Side-chain swaps in a minibinder against a VOC domain-containing protein

The target was a VOC domain-containing protein: MELKFSHVDVLVQDLEAACAYYARILKARISRTQVWERGGLHVRYAVALIGQERFMLVQPLAGNLKQLLDCAGEGMIYRHCYSTPDIEFAYDELIASGVQPEDENGNPLARADLQSPSGTRILWLPKQFGHFSIEILEERTLEAFIEGAFA

The starting minibinder had this sequence: HLSNRELNQILQPLIIELLDLLDRNQAAQEKAAARGGDDPADQAEIRELQQKIAETKKKIKEVKAQL

A model of the two together, with the target as the first chain:
């Protein structure tokens, strides 16, 4: 599969305060704030461009990420996110390599559930061998989303 | 006495472990609910995950108390 590094996800306690701080101190470009409620995820988030790096600043409101924030505190990078031009090929290559892709809740992701005609296509790697939490997204929909967030 | 850098290095894998355990617990809860909630094996899995979550949270809090 082809992979391109896209961004990291960072937990924050107060999204507006974090965005304002990095915009002021590091001259970050900050996207609009958005809300995502899907599966077990209920978060507010914004994209921050700091230098040439992309950061997703994520304020969880409920669910597993809220528990993580409450226990571990803010400022933590908890996910490394890559994009691929052909997410179906990436899925199939992982399966062929003996790796079962997961959904956002850690359930095995069936190939049929990867096929969302109206949504961003995303898969997660299982956390084997102590590697970081890794997310792979379909490049076309991800880049359209990020571009739109700055519009 | 460990430095803040050394403490943060210990903390990072614990945070990732906690995220994994939370995700696995959610999956186990959904599986058990889909099966009626009566299967003792499903309940045992949930109890084991909840115990590991509590243990991992405790380790995280102990490390953070030294920062």
């Amino acid at each position: 599969m082809e992979l391109k590094f896209s961004h990291v996800d960072v937990l924050v306690q107060d999204l507006e305060a974090a965005c304002a701080y990095y915009a002021r101190i590091l001259k970050a470009r900050i996207s609009r704030t958005q809300v995502w409620e899907r599966g077990g995820l209920h978060v507010r988030y914004a994209v921050a461009l700091i230098g040439q790096e992309r950061f997703m600043l994520v304020q969880p409101l409920a669910g597993n990420l809220k528990q993580l924030l409450d226990c571990a505190g803010e400022g933590m990078i908890y996910r490394h996110c890559y994009s691929t031009p052909d997410i179906e090929f990436a899925y199939d290559e992982l399966i062929a390599s003996g790796v079962q892709p997961e959904d956002e809740n850690g359930n095995p992701l069936a190939r049929a559930d990867l096929q969302s005609p109206s949504g961003t296509r995303i898969l997660w790697l299982p956390k084997q061998f102590g590697h970081f939490s890794i997310e792979i997204l379909e490049e076309r929909t991800l880049e359209a989303f990020i571009e739109g967030a700055f519009a | 006495h460990l430095s803040n850098r050394e403490l943060n290095q210990i903390l990072q894998p614990l945070i990732i472990e906690l995220l994994d355990l939370l995700d696995r617990n959610q999956a186990a809860q959904e599986k058990a609910a889909a099966r009626g909630g009566d299967d003792p094996a499903d309940q045992a899995e949930i109890r084991e995950l909840q115990q590991k979550i509590a243990e991992t949270k405790k380790k995280i809090k102990e490390v953070k108390a030294q920062l």

All structures and outcomes described here were computed, and none was measured.

1. The variant Q12L ranked lower than the starting design. Gln12, on the binder's first helix, had only grazed target Ile77 and Phe132, and with leucine there the model could not place the binder reliably. Such faint contacts did not explain the drop. The starting sequence remained the working design.

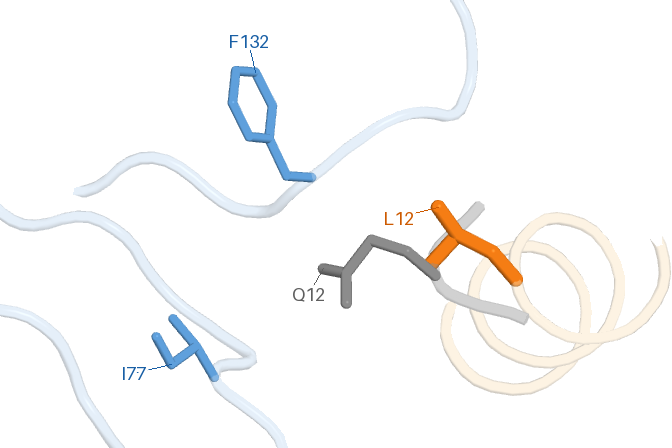
The Q12L swap, with the old side chain in gray, the new one in orange and target Ile77 and Phe132 in blue. In every panel, a dashed line is a polar contact in that particular model; some don't hold up in repeat predictions, and the text doesn't count them.

2. Made together, I15V, L18N, K57H and K64G scored far below the working design and were dropped. On the first helix, Ile15 had rested against target Ala72 and Met76, and Leu18 against target Leu68 and Cys71. On the second, Lys57 had hydrogen-bonded to target Gln67, and Lys64 to the backbone of target Ala72. No dependable complex emerged. Disturbing nonpolar contacts and hydrogen bonds at once was probably too much, though no single swap could be blamed.

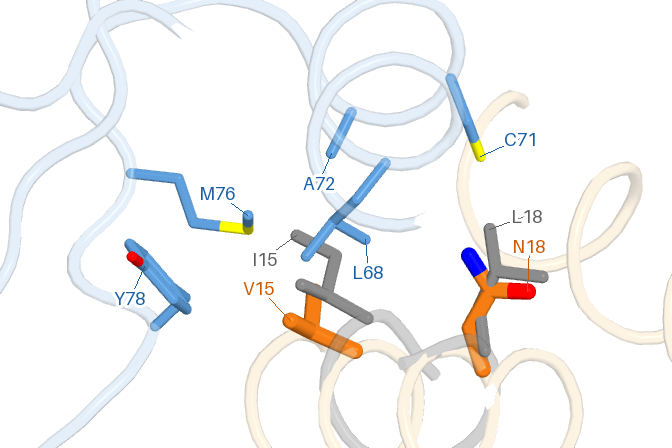
I15V and L18N beside target Leu68, Cys71, Ala72, Met76 and Tyr78.

3. With L19D, the binder was less likely to bind, by the model. Leu19, on the first helix, had lain against target Leu68 and Lys127. Aspartate still touched Leu68, and it formed a hydrogen bond to target Tyr78 and a salt bridge to Lys127. Elsewhere, however, binder Asp23 lost its hydrogen bond to target Asn64, and binder Lys64 its packing against target Ala72. The new bonds may not have repaid those losses and the cost of putting a charge in nonpolar surroundings. Leucine stayed.

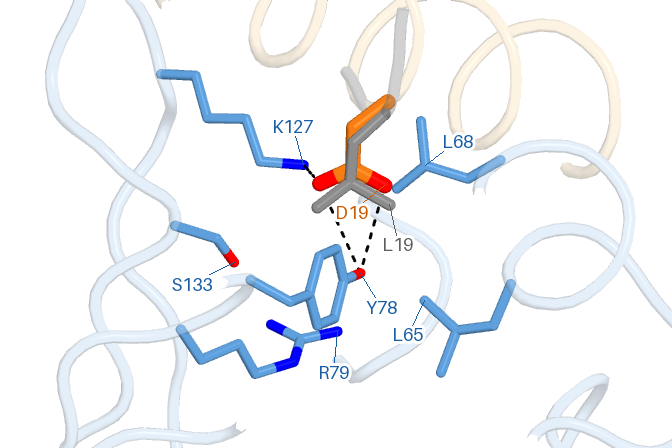
L19D among target Leu65, Leu68, Tyr78 and Lys127.

4. K64L, near the end of the second helix, scored below the working design. Leucine preserved the contact with target Ala72, but its side chain could not donate the hydrogen bond that lysine had made to that residue's backbone. This suggested that the polar tip of lysine mattered, and the swap was not kept.

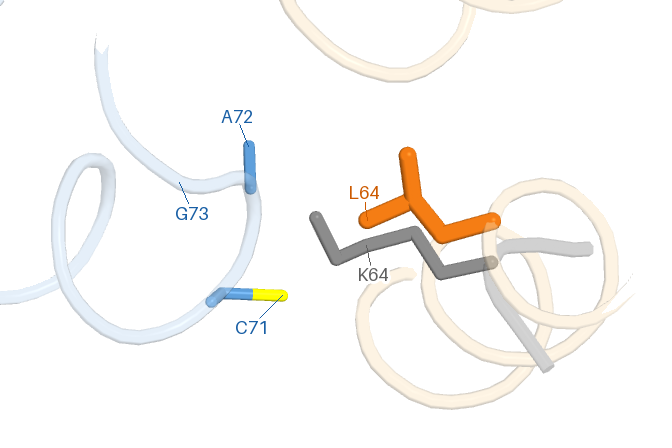
K64L next to target Cys71, Ala72 and Gly73.

5. The I15F variant ranked lower and was set aside. Phenylalanine met the same target residues as isoleucine, Ala72 and Met76, so its extra bulk reached no new partner. Binder Lys64 also stopped packing against Ala72 and moved its hydrogen bond to the backbone of target Cys71. The ring may have crowded this part of the interface.

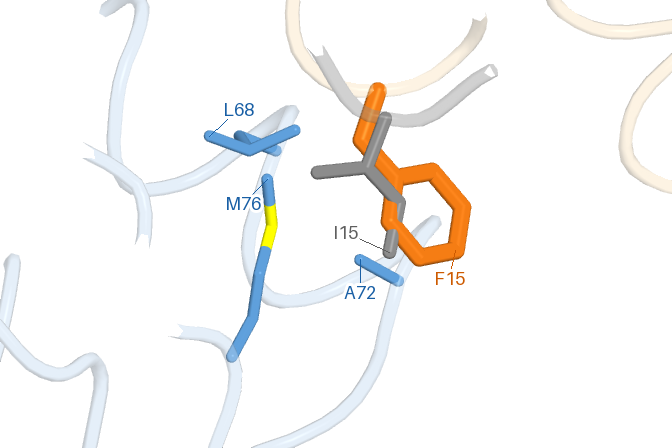
I15F facing target Leu68, Ala72 and Met76.

6. A variant combining I16V, A27L, I60A and K64E was far less likely to bind, by the model, and was discarded. It shortened Ile16 on the first helix and Ile60 on the second, which had touched target Phe132 and Cys71, respectively. It also enlarged Ala27, which had skimmed target Asn105 and Asn107, and reversed the charge of Lys64. The model found no convincing arrangement for the pair. Removing the lysine's hydrogen bond plausibly contributed, as with K64L, but the four effects could not be separated.

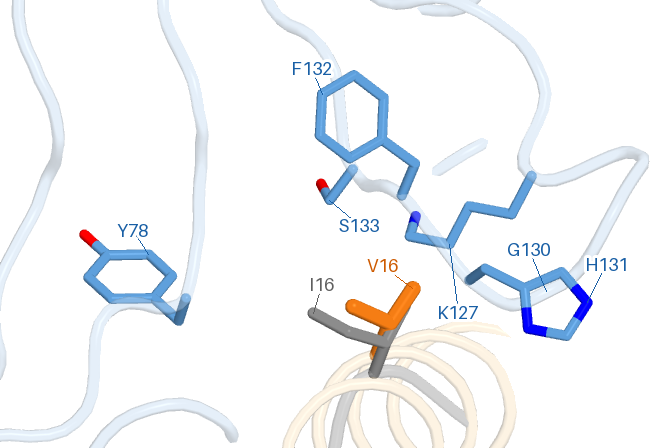
I16V near target Tyr78, Lys127, His131 and Phe132.

7. L18W scored far below the working design. Binder Leu18 had fitted against Leu68 and Cys71 on a helical stretch of the target, and with tryptophan the binder's position became uncertain. A likely reading was that the broad indole ring did not fit where the helices met. Leu18 was retained.

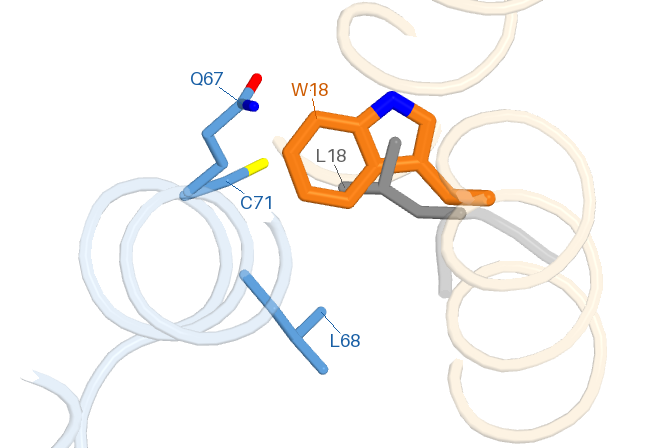
L18W alongside target Gln67, Leu68 and Cys71.

8. The swap I15A ranked higher than the working design. Alanine gave up the contact with target Ala72 and kept the one with Met76. Meanwhile binder Leu19 gained a contact with target Leu65, and the hydrogen bond from binder Lys64 moved from the backbone of target Ala72 to that of Cys71. That move had also accompanied I15F, so it was unlikely to explain the gain alone. The small side chain may instead have let the first helix settle more snugly. This variant became the working design.

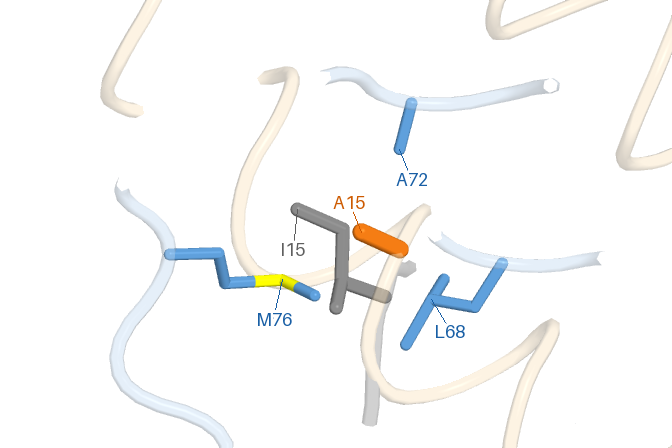
I15A with target Leu68, Ala72 and Met76.

9. Adding I16M made the design more likely to bind, by the model. In the working design, Ile16 now lay against target Tyr78 and His131, whereas methionine lay against target Met76 and Tyr78. Its longer, unbranched and more flexible side chain probably followed this nonpolar surface better. I16M was carried forward with I15A.

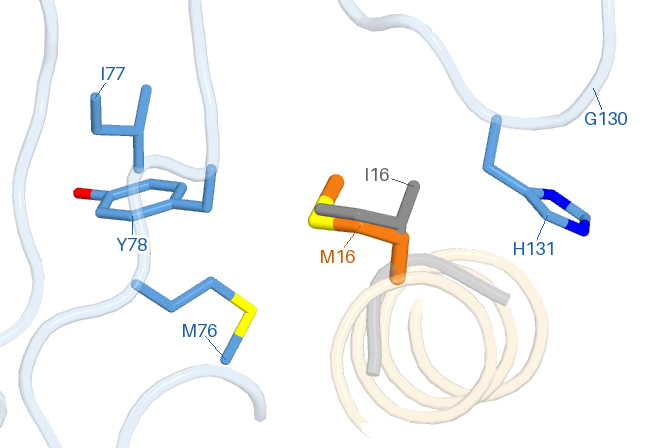
I16M beside target Met76, Ile77, Tyr78 and His131.

10. The first-helix swaps L19D, D23T, A27T and E30D together ranked far lower. Asp19 again bonded to target Tyr78 and Lys127, but lacked leucine's contact with target Leu65. Thr23 touched target Asn105 and lost the hydrogen bond to Asn64. Thr27 bonded to the backbone of Asn105 and touched target Asn107, while Asp30 stayed as marginal as the glutamate before it. Binder Ile60 also lost contact with target Ala72. New polar bonds apparently did not make up for what was lost, and none of these swaps was kept.

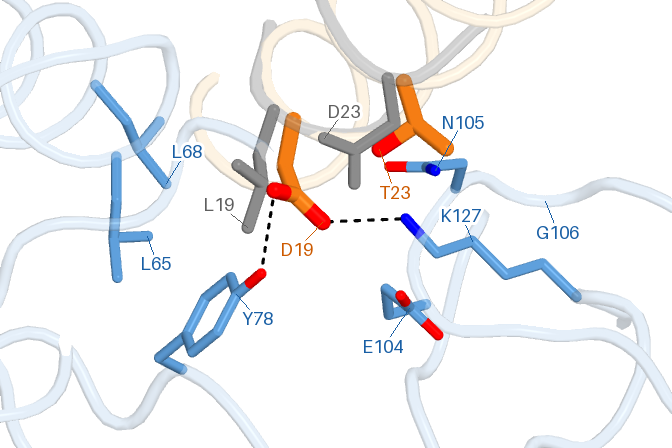
L19D and D23T with target Leu65, Leu68, Tyr78, Asn105 and Lys127.

11. With Q12L, A15Y, L22H and D23H, the variant scored far below the working design and was rejected. Before the swaps, binder Gln12 had hydrogen-bonded to the backbone of target Ile77, and binder Ala15 had touched target Met76. Leu22 had leaned on target Asn64 and Gln67, and both its backbone and binder Asp23 had bonded to Asn64. The variant had no trustworthy bound structure. Leucine at 12 and a ring at 15 had each been unfavorable earlier, making them plausible contributors.

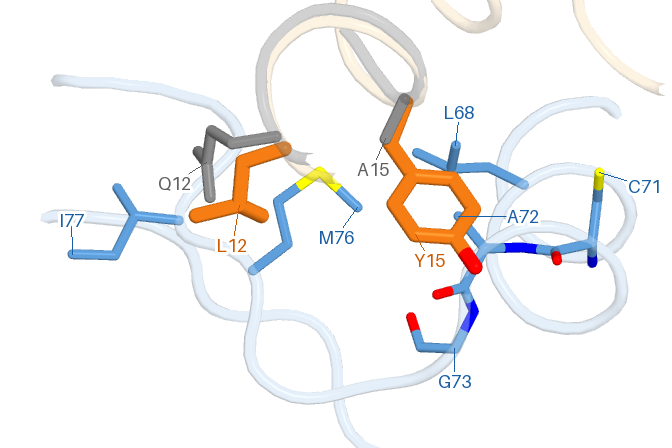
A15Y and Q12L laid onto the earlier design's pose, near target Leu68, Ala72, Met76 and Ile77.

12. The combination of N8R, L11H, Q12Y and A27S, all on the first helix, scored above the working design. Where Leu11 had only brushed target Ala72, histidine sat against it and hydrogen-bonded to its backbone. Tyr12 kept a bond to the backbone of target Ile77 and added contact with target Met76. Ser27 gained a hydrogen bond to target Asn107, while position 8 had no lasting contact before or after. Adding bonds around an intact nonpolar center seemed to help, though no swap could be credited alone. All four entered the working design.

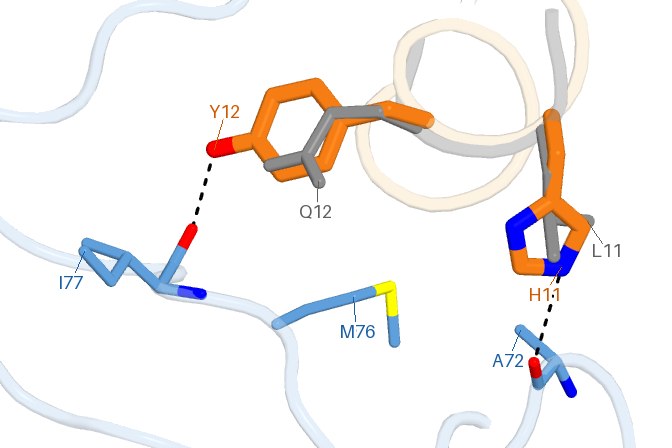
Q12Y and L11H next to target Ala72, Met76 and Ile77.

13. A15F left the binder far less likely to bind, by the model. Alanine had touched only target Met76, whereas phenylalanine also reached target Leu68, Cys71 and Ala72. Yet binder His11 lost both its hydrogen bond and its packing with Ala72, and binder Glu17 lost contact with target His131. The ring appeared to act as a wedge, gaining contacts at its neighbors' expense. Ala15 stayed.

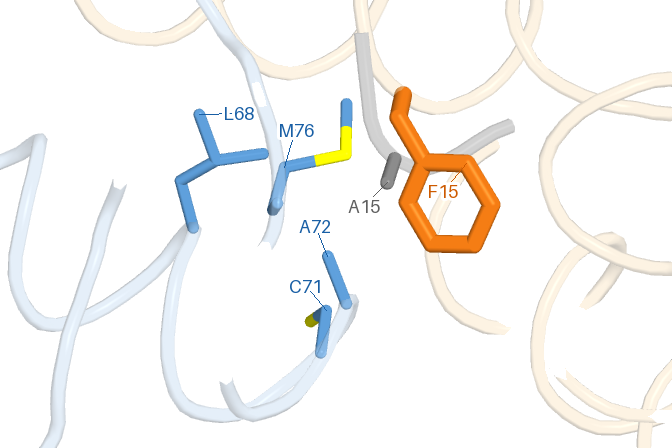
A15F among target Leu68, Cys71, Ala72 and Met76.

14. A variant carrying A15F, M16A, E17K and D20R ranked far lower, and the working design was unchanged. Binder Met16 had spanned target Met76, Tyr78 and His131, binder Glu17 had touched His131, and binder Asp20 had formed a salt bridge with target Lys127. The model could not settle on a placement for the variant. A15F had caused a large drop by itself, so any further harm from trimming Met16 or reversing the two charges remained uncertain.

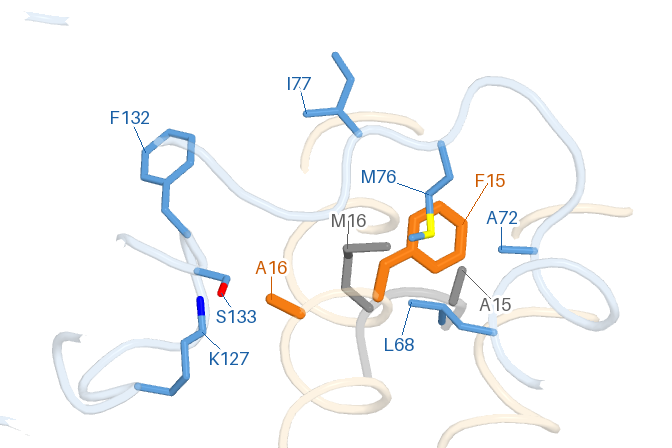
M16A and A15F near target Leu68, Ala72, Met76 and Phe132.

15. Taken together, H11L, Y12Q, M16A and D20Q scored below the working design. Leu11 lost the hydrogen bond to target Ala72 and scarcely reached that residue, and Gln12 held no consistent contact. Ala16 kept target His131 but lost Met76 and Tyr78. Neutral Gln20 touched target Gly130 in place of the salt bridge to Lys127. Any of these losses could have contributed, and the swaps were not adopted.

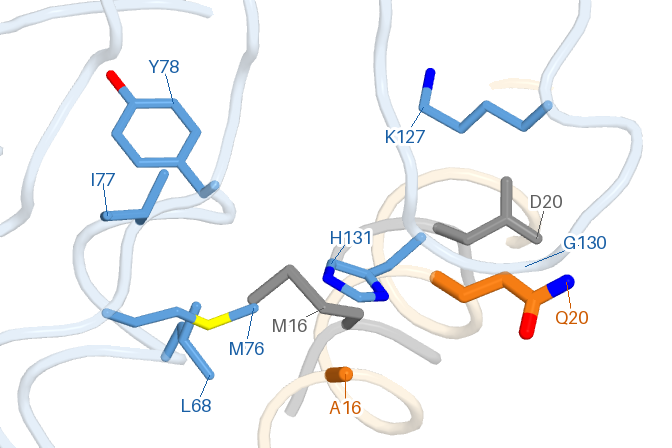
M16A and D20Q with target Met76, Tyr78, Lys127, Gly130 and His131.

16. L2K ranked about level with the working design. Position 2 lay in a loop at the binder's amino terminus, where neither leucine nor lysine stayed in touch with the target, which probably explained the lack of effect. The swap was not carried forward.

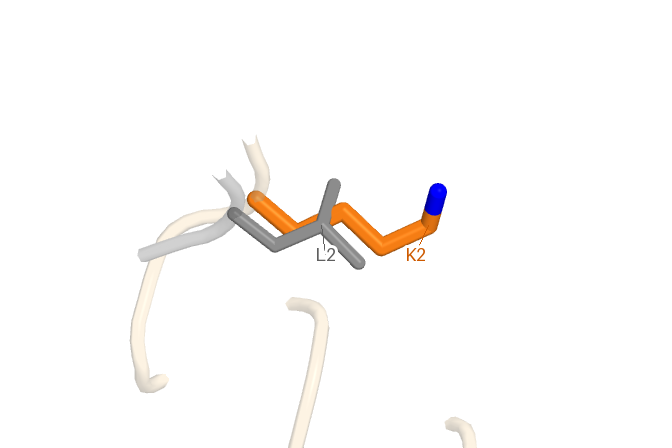
L2K, with no target residue close enough to be drawn.

The best design overall was variant 12, which carried N8R, L11H, Q12Y, I15A, I16M and A27S. It ranked far higher than the starting design, and its interface was predicted with confidence.

Its sequence was: HLSNRELRQIHYPLAMELLDLLDRNQSAQEKAAARGGDDPADQAEIRELQQKIAETKKKIKEVKAQL

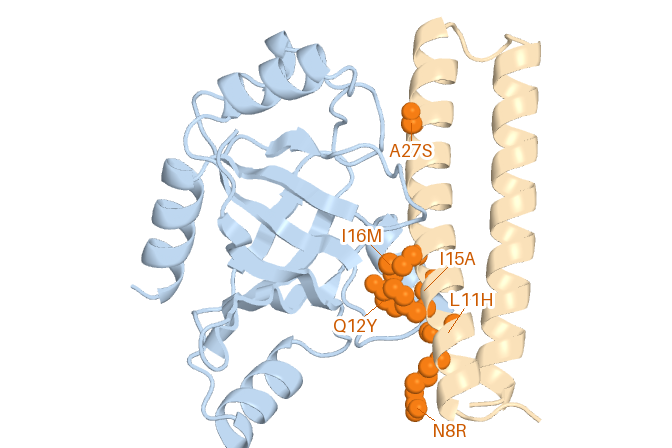
The whole final complex, with the target in pale blue, the binder in pale orange and the side chains that differ from the start as orange spheres.

For this target, the predictions favored a first helix with a nonpolar center of carefully sized side chains. Binder Leu18 and Leu19 between them covered target Leu65, Leu68, Cys71 and Tyr78, and a flexible methionine at binder position 16 reached target Met76, Tyr78 and His131. At binder position 15, facing target Met76, alanine did best of the residues tried.

Around that center, the predictions favored side chains that could both pack and hydrogen-bond to the target's backbone: binder His11 to target Ala72, Tyr12 to target Ile77, and Lys64 to target Cys71. Of these, only the lysine was supported by a single swap. The best design also paired an acidic Asp20 with target Lys127, Leu22 and Asp23 with target Asn64, and a small polar Ser27 with target Asn107. From the second helix, Lys57 bonded to target Gln67, and Ile60 rested on target Cys71 and Ala72. These positions were changed only in groups, so their individual needs were less certain.

The predictions disfavored aromatic bulk at binder positions 15 and 18, aspartate at 19, and leucine at 12 or 64. They favored side chains that left the rest of the interface well seated over those that gained contacts while their neighbors lost them.